# Reshaping a minibinder against a Veillonella Panacea domain protein

The target is a Panacea domain-containing protein from Veillonella, and the sequence used here may be a single domain of it. The binder is a helical minibinder of 91 residues.

Target sequence: MEAMKVAEFIITQYYNMNKPITNLKLQKLLYFVQGASLAIFDEPAFTDTIEAWRYGPVVPNVYYPYSLYGPLKIRVKYEEELEDGVTRKIALFISHYYKDTDPFDLVRETHEPNSPWDKVYNKASASKEITIDSIKSYFRTRYLAEWFPNEL

Starting binder sequence: MDRIEELAEKAEEAIQNPNLSLDEKAKKFLEIYKELKEEYGSDSELKEYFADFEQAAEQFADRNPSGSRAALFLLWISLIMLLEKIQEMQQ

Predicted starting complex, target first:
């Protein structure tokens, strides 16, 4: 699935909540959607590449279409085109879980030591790509217990 | 409206509760679902939402240990989607 379809769904969710989203927050939520899909279902939500940029993980194929907004809110409602399925459910979950989270707090989370971003951005590497294997491994230990705490 | 919001909060509290096992969380979701089915079960606009939850419940009951968190996620989110649809219809 293309990340742009997931992005349009997220933008529409925030429009409907009367909490229009910025491009900065949108990029972080796309990263969390991918991470949740990989951690919970062992499958990527979308095929687009995620890169390590100064302010955290970014999906360039979504970033550039919305770059004209700058720091402004994206006040757009799309007709729903994200088909029913696992990806839509994950995107709905992530949209609601982080509905009140400040975008810069999300940036701070993505910058945590040993995060997928941290392993790529601060390295003398030819590639900016944050791999799906790195995301899956990190999300399984860092985020599954936060989202689904268990008591044995 | 307070009732639907209250049930959604109960579902969220259950998923977030570290003292509940996966089975105990699922039981909480099934209890909420039963209440919704009794009140709204004949509403044709909700037919697909009921079917989605019931399929998730079957998958949870038949789960392998390695798939337990995914099965619980599907059960929980399908309940949330049902609750949100009911809330939307009441506007």
């Amino acid at each position: 699935m293309e990340a742009m379809k997931v992005a349009e769904f997220i933008i529409t969710q925030y429009y409907n909540m009367n909490k229009p989203i910025t491009n900065l927050k949108l990029q972080k939520l796309l990263y969390f959607v991918q991470g949740a899909s990989l951690a919970i279902f062992d499958e990527p939500a979308f095929t687009d590449t995620i890169e390590a940029w100064r302010y955290g993980p970014v999906v360039p194929n979504v970033y550039y279409p919305y770059s004209l907004y700058g720091p402004l809110k994206i006040r757009v409602k799309y007709e729903e085109e994200l088909e029913d399925g696992v990806t839509r459910k994950i995107a709905l979950f992530i949209s609601h879980y982080y509905k009140d989270t400040d975008p810069f707090d999300l940036v701070r989370e993505t910058h945590e030591p040993n995060s997928p971003w941290d392993k790529v951005y601060n390295k003398a590497s030819a590639s900016k790509e944050i791999t799906i294997d790195s995301i899956k491994s990190y999300f399984r230990t860092r985020y599954l217990a936060e989202w689904f705490p268990n008591e044995l | 409206m307070d009732r639907i919001e209250e049930l959604a909060e109960k579902a969220e509290e259950a998923i977030q509760n570290p003292n509940l096992s996966l089975d105990e969380k699922a039981k909480k979701f099934l209890e909420i679902y039963k209440e919704l089915k009794e009140e709204y079960g004949s509403d044709s606009e909700l037919k697909e939402y009921f079917a989605d939850f019931e399929q998730a419940a079957e998958q949870f009951a038949d789960r392998n240990p390695s798939g337990s968190r995914a099965a619980l996620f599907l059960l929980w989110i399908s309940l949330i989607m049902l609750l949100e649809k009911i809330q939307e219809m009441q506007q």

The site combines helices and a loop. The target's helices present hydrophobic side chains, including I40, F41, I90, L92 and F93, alongside the basic R88 and K89. A loop near its C terminus supplies F148, P149, N150 and E151.

The starting binder lays helix 4 across the hydrophobic surface, where its F73 touches target I40, F41, K89, I90, F93 and F148. Helices 1 and 2 meet the target's loop, and helix 3 reaches target K89.

All structures and binding effects here are computed predictions, with no experimental measurement behind them. Each variant is made from the running best and compared with it. Target residues are always labelled as such; all other residues, and all swaps, belong to the binder.

## K25->R and I77->V

Predicted affinity following K25->R and I77->V decreases relative to the starting design. Originally, K25 hydrogen-bonds to the backbone of target P149, while I77 on helix 4 rests against target K89 and F93. Both swaps are conservative, yet the variant cannot be placed confidently on the target, so there are no new contacts to tell us which is responsible. Neither is kept.

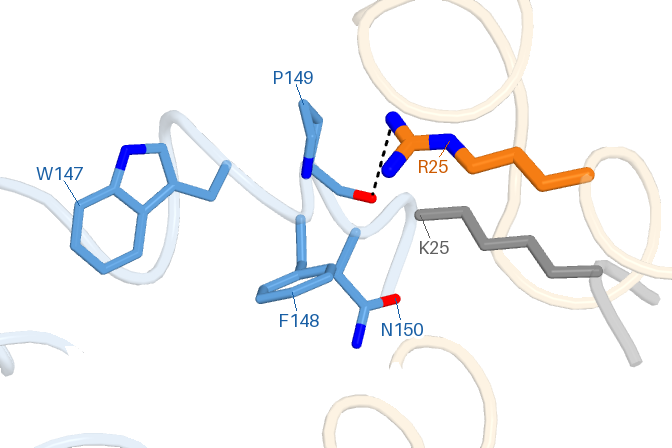
K25->R beside target W147, F148, P149 and N150, with the old side chain gray, the new one orange and target residues blue. In every panel, a dashed line is a polar contact in that particular model; only those that persist from model to model count as bonds in the text.

## S21->D and I77->T

The predicted effect of S21->D and I77->T is that binding gets weaker. Loop residue S21 only grazes target E151, and an aspartate there might repel it. Threonine brings a hydroxyl to the position where isoleucine meets target F93. Either could be costly, but no reliable bound arrangement emerges to check. The starting design stands.

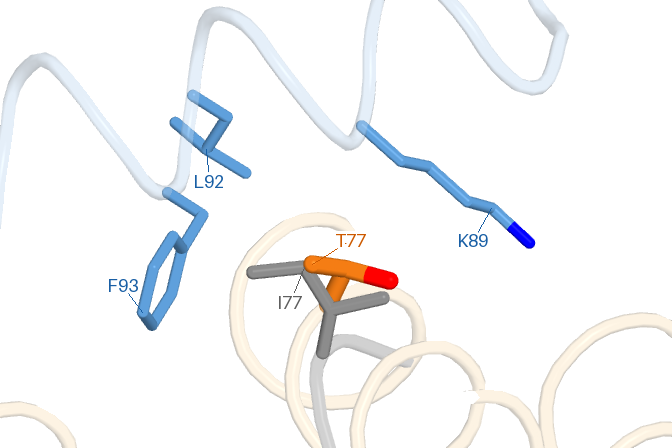
I77->T with target K89, L92 and F93.

## A70->Y and I77->Y

Modelled binding after A70->Y and I77->Y is greatly reduced. A70 lies against target F41, on the same face of helix 4 as I77. Two bulky rings may keep that face from settling onto the target, although the complex is too uncertain to show this. Both swaps are dropped.

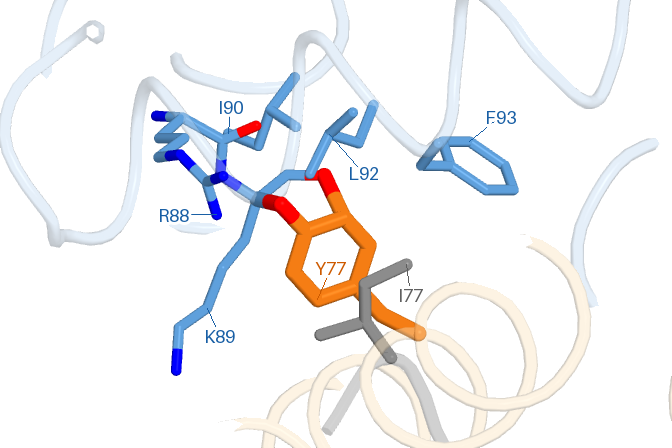
I77->Y among target R88, K89, I90, L92 and F93.

## M81->E

Predicted affinity following M81->E increases. Methionine at this helix 4 position touches target K89 and L92 but offers no charge. Glutamate keeps the contact with target L92 and forms salt bridges to target R88 and K89, while L74 also comes to touch that lysine. Pairing an acid with neighbouring bases plausibly explains the gain. This variant becomes the running best.

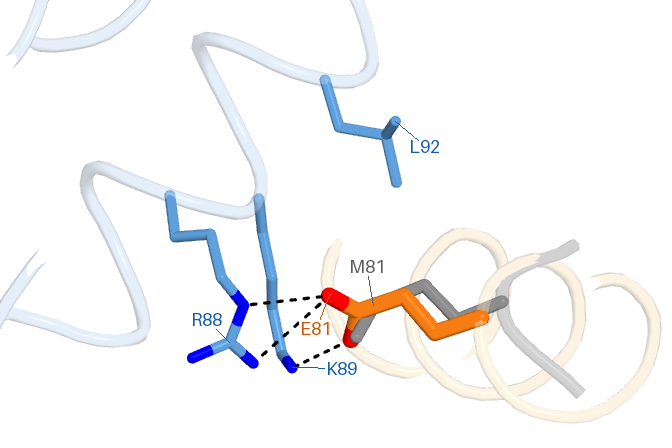
M81->E with target R88, K89 and L92.

## S42->D and I77->A

The expected effect of S42->D and I77->A is stronger binding. Loop position 42 has no lasting target contact in either form. A77 still touches target K89 but no longer reaches target F93. Contacts shift elsewhere too: Q16 gains target Y97 and P18 gains target P149, while F73 loses target I40.

Small, helix-friendly alanine may let the binder sit differently. Size alone is an incomplete explanation, since the valine and threonine variants fared worse, albeit with different partner swaps and without E81. Both swaps carry forward.

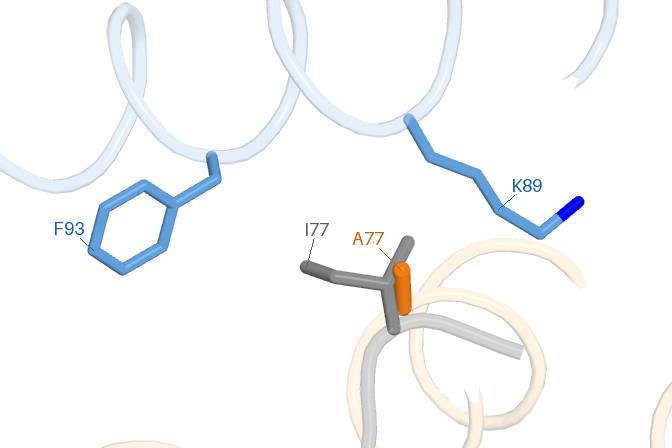
I77->A beside target K89 and F93.

## R69->E and E81->G

Binding after R69->E and E81->G is sharply reduced in the prediction. R69, on helix 4, lies against target F148 and hydrogen-bonds to its backbone and to target N150. Glutamate cannot donate hydrogen bonds as arginine does. Glycine at 81 removes the acid that pairs with target R88 and K89, and may loosen the helix. No dependable complex results, and the pair is discarded.

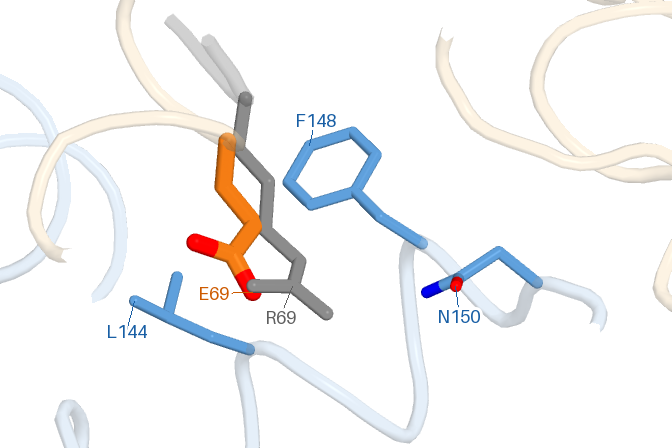
R69->E near target L144, F148 and N150.

## E12->Q and E81->W

Computed affinity following E12->Q and E81->W falls far below that of the running best. On helix 1, E12 forms a salt bridge with target K99, whereas Q12 merely brushes target H96 and Y97. W81 leans on target R88 but cannot form glutamate's salt bridges. New contacts, from W76 to target H96 and S78 to target K89, apparently fail to replace the lost charge pairs. Neither swap stays.

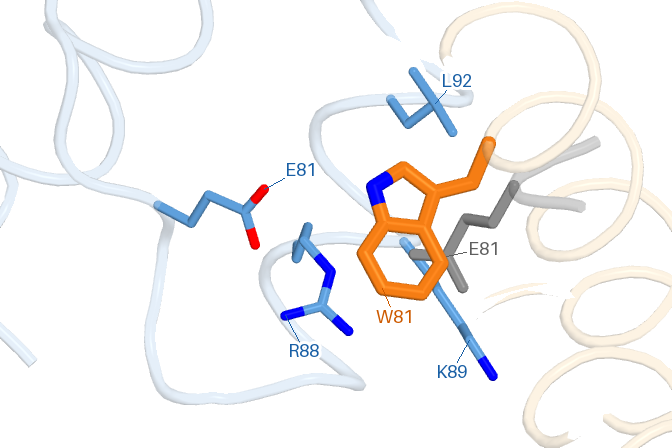
The binder's E81->W with target R88, K89, L92 and the target's own E81.

## Q16->L and L20->A

The predicted effect of Q16->L and L20->A is much weaker binding. L16 on helix 1 touches target Y97, as glutamine does. In the following loop, L20 shares a backbone hydrogen bond with target E151, but A20 only skims target N150. The bonds from P18 to target E151 and K25 to target P149 also vanish. Side chains may therefore help position this loop's backbone. The running best is unchanged.

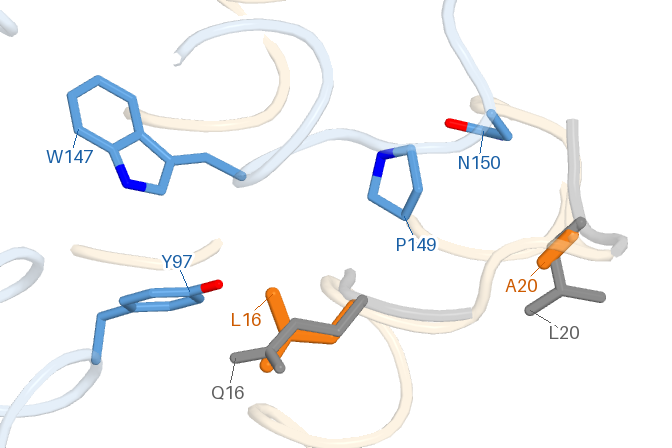
Q16->L and L20->A with target Y97, W147, P149 and N150.

## E84->S

Predicted binding after E84->S: about unchanged, tentatively. E84, late in helix 4, hydrogen-bonds to target H96, while the shorter serine makes no persistent contact. The bond seems to contribute little, perhaps because water can satisfy both partners instead. E84 remains.

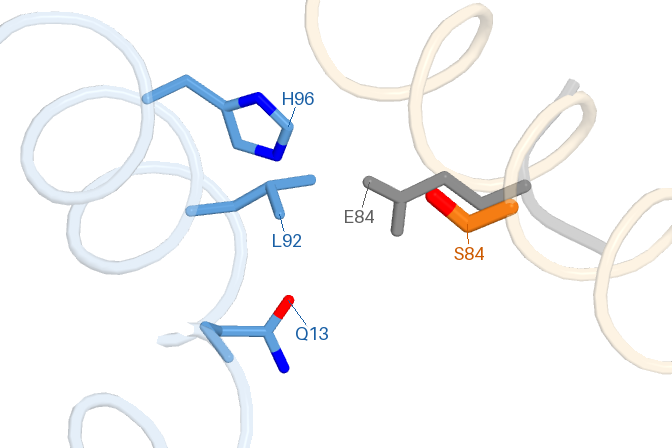
E84->S near target Q13, L92 and H96.

## K25->I

Modelled affinity following K25->I decreases. Isoleucine on helix 2 preserves lysine's contact with target N150, but its side chain cannot hydrogen-bond to the backbone of target P149. P18 and L20 also lose their backbone bonds to target E151. This single swap suggests that lysine helps hold the two loops together, and K25 is retained.

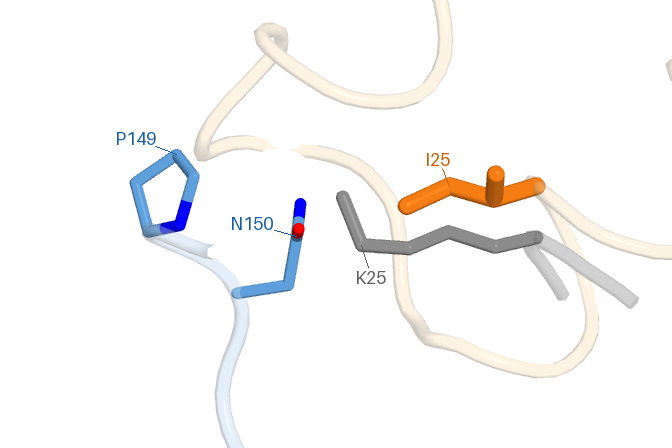
K25->I beside target P149 and N150.

## P65->K and W76->Y

The computed effect of P65->K and W76->Y is that binding gets stronger. Loop position 65 makes no steady target contact before or after, and Y76 on helix 4 meets target F93 just as tryptophan does. R69 shifts its packing from target F148 to target L144, F73 regains target I40, and I80 leaves target L92. A smaller ring or a freer loop could reseat helix 4, but the contacts do not settle the cause. Both swaps join the running best.

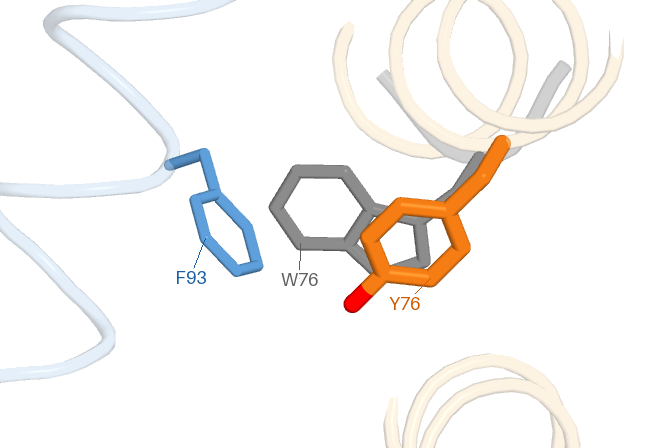
W76->Y beside target F93.

## D52->P and A70->I

Binding after D52->P and A70->I is predicted to be greatly reduced. D52 forms a salt bridge with target K89; proline loses it and may also distort helix 3. I70 reaches target I40 as well as target F41, which could mean either useful packing or crowding. Neither swap is kept.

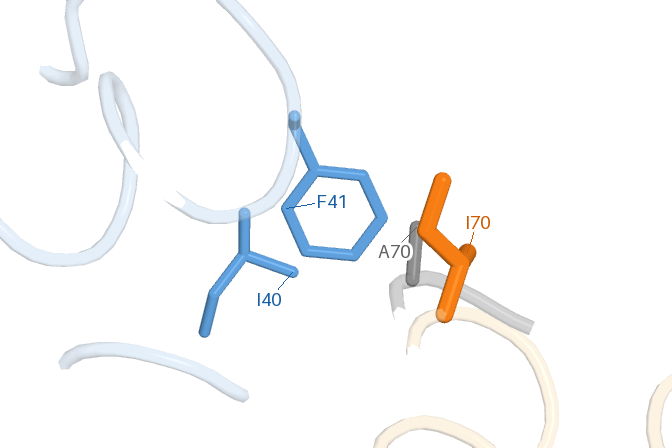
A70->I with target I40 and F41.

## D52->A

Predicted affinity following D52->A decreases. Alanine suits a helix but leaves target K89 without this acidic partner. F73 also loses target I40, although E12 pairs with target K99 and I80 touches target L92. The salt bridge from D52 thus appears valuable in itself, and the previous variant's larger drop may reflect an added cost of proline or I70. D52 stays.

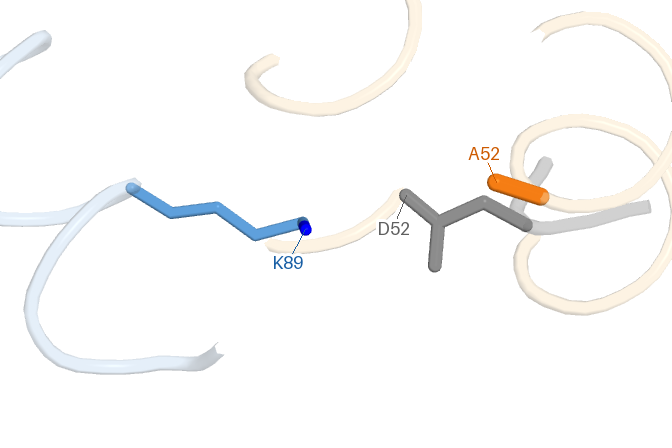
D52->A beside target K89.

## E81->I and E84->Q

The expected effect of E81->I and E84->Q is far weaker binding. Q84 preserves glutamate's contact with target L92 and its hydrogen bond to target H96. I81 rests on target K89 and L92, but the salt bridges to target R88 and K89 are gone. Since position 84 tolerated losing its charge to serine, position 81 is the likelier cause. Both glutamates remain.

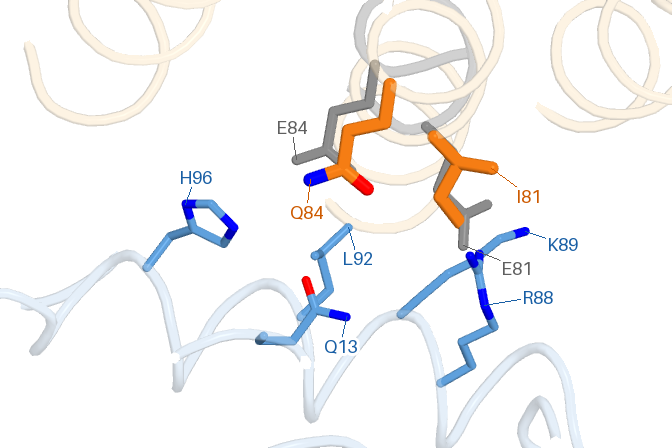
E81->I and E84->Q with target Q13, R88, K89, L92 and H96.

## L22->F and E84->V

Modelled binding after L22->F and E84->V: essentially unchanged, tentatively. On helix 2, L22 touches target N150, whereas F22 touches target E151, and L20 loses its backbone bond there. V84 gives up target L92 and scarcely reaches target H96. Position 84 again looks tolerant, though opposing effects could be cancelling. The variant is not carried forward.

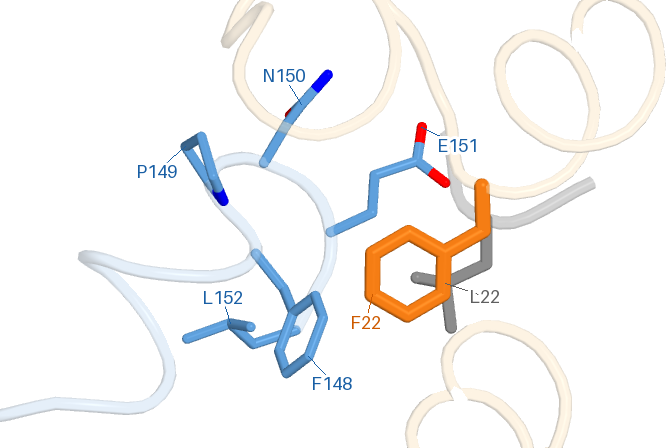
L22->F along target F148, P149, N150, E151 and L152.

## I15->L and A77->D

Computed affinity following I15->L and A77->D decreases steeply. L15 on helix 1 keeps isoleucine's contact with target F148. D77 still touches target K89 and adds a salt bridge to it, but D52 loses its own bridge and E81 stops packing against that lysine. The new acid may simply displace an existing partner while putting charge beside a hydrophobic surface. Its effect is not isolated, and both swaps are dropped.

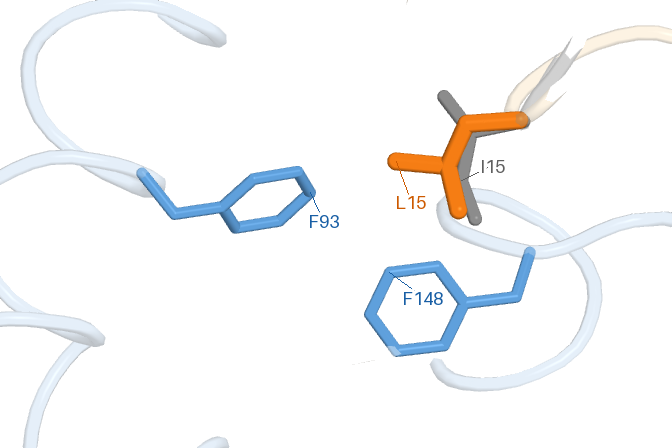
I15->L with target F93 and F148.

## L22->F and R69->Y

The predicted effect of L22->F and R69->Y is stronger binding. F22 touches target N150, as leucine does. Y69 gives up arginine's hydrogen bonds to target N150 and the backbone of target L144, and lies against both target L144 and F148. An aromatic ring may suit these hydrophobic neighbours better. The earlier neutral variant containing F22 hints that tyrosine matters more, but neither swap is tested alone. Both enter the running best.

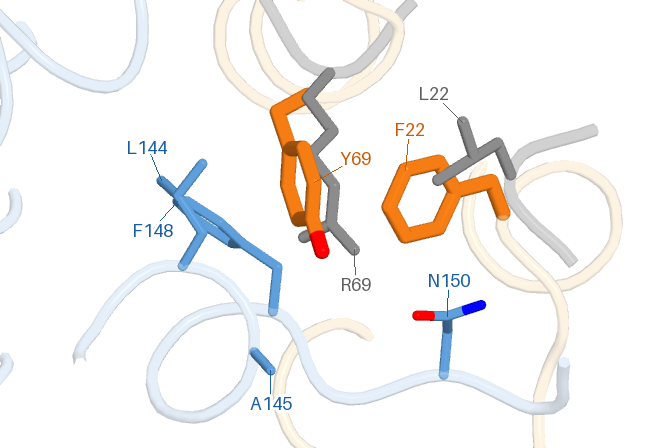
R69->Y and L22->F with target L144, A145, F148 and N150.

## Q16->K and N17->S

Binding after Q16->K and N17->S is predicted to stay about the same. K16 maintains the contact with target Y97, and loop position 17 only grazes target P149 in either form. E12 gains a salt bridge to target K99, and F22 and L72 reach target F148, without evident net benefit. These swaps are not adopted.

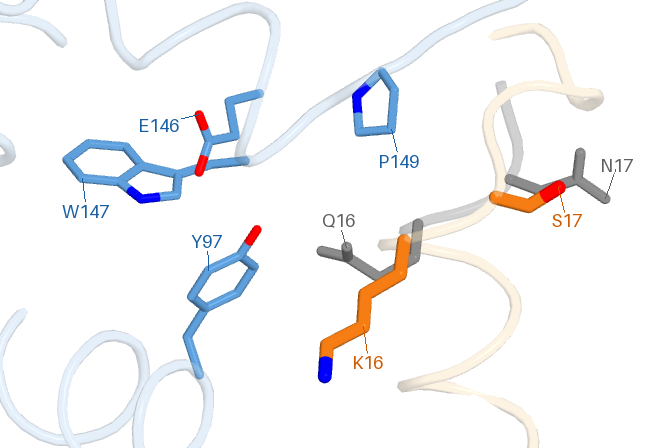
Q16->K and N17->S near target Y97, E146, W147 and P149.

## The resulting design

The best design overall carries L22->F, S42->D, P65->K, R69->Y, W76->Y, I77->A and M81->E. It is predicted to bind far better than the start, and its interface is modelled with confidence.

Final binder sequence: MDRIEELAEKAEEAIQNPNLSFDEKAKKFLEIYKELKEEYGDDSELKEYFADFEQAAEQFADRNKSGSYAALFLLYASLIELLEKIQEMQQ

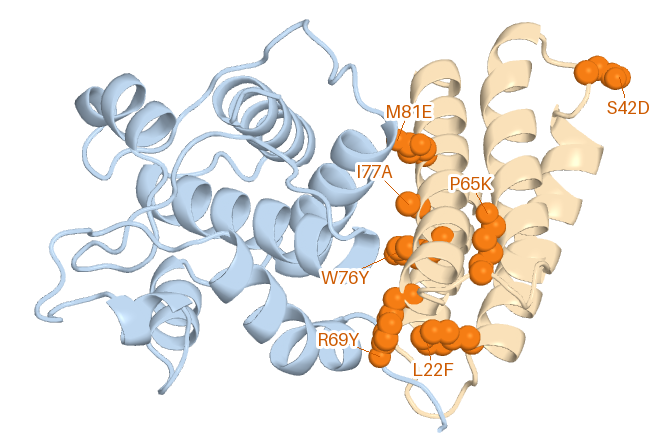
The whole final complex, with the target pale blue, the binder pale orange and side chains that differ from the start as orange spheres.

## What this target wants from a binder

The predictions favor a helix 4 face that mixes aromatic and small side chains. F73, which is never varied, sits at the centre of the hydrophobic surface. Y69 meets target L144 and F148, Y76 meets target F93, and alanines occupy 70 and 77. These preferences come from paired swaps, so each is provisional.

The clearest evidence favors acids at 81 and 52, with E81 pairing with target R88 and K89, and D52 with target K89. At the target's C-terminal loop, the predictions favor lysine at 25, bonding to the backbone of target P149, along with backbone bonds from P18 and L20 to target E151. Position 84 appears permissive.

The changes to avoid, on these predictions, are removing either key acid, replacing K25 and disturbing the loop around L20. Variants with bulk at 70, an acid at 69, or valine, threonine, tyrosine or aspartate at 77 also fare poorly, though their partner swaps may share the blame.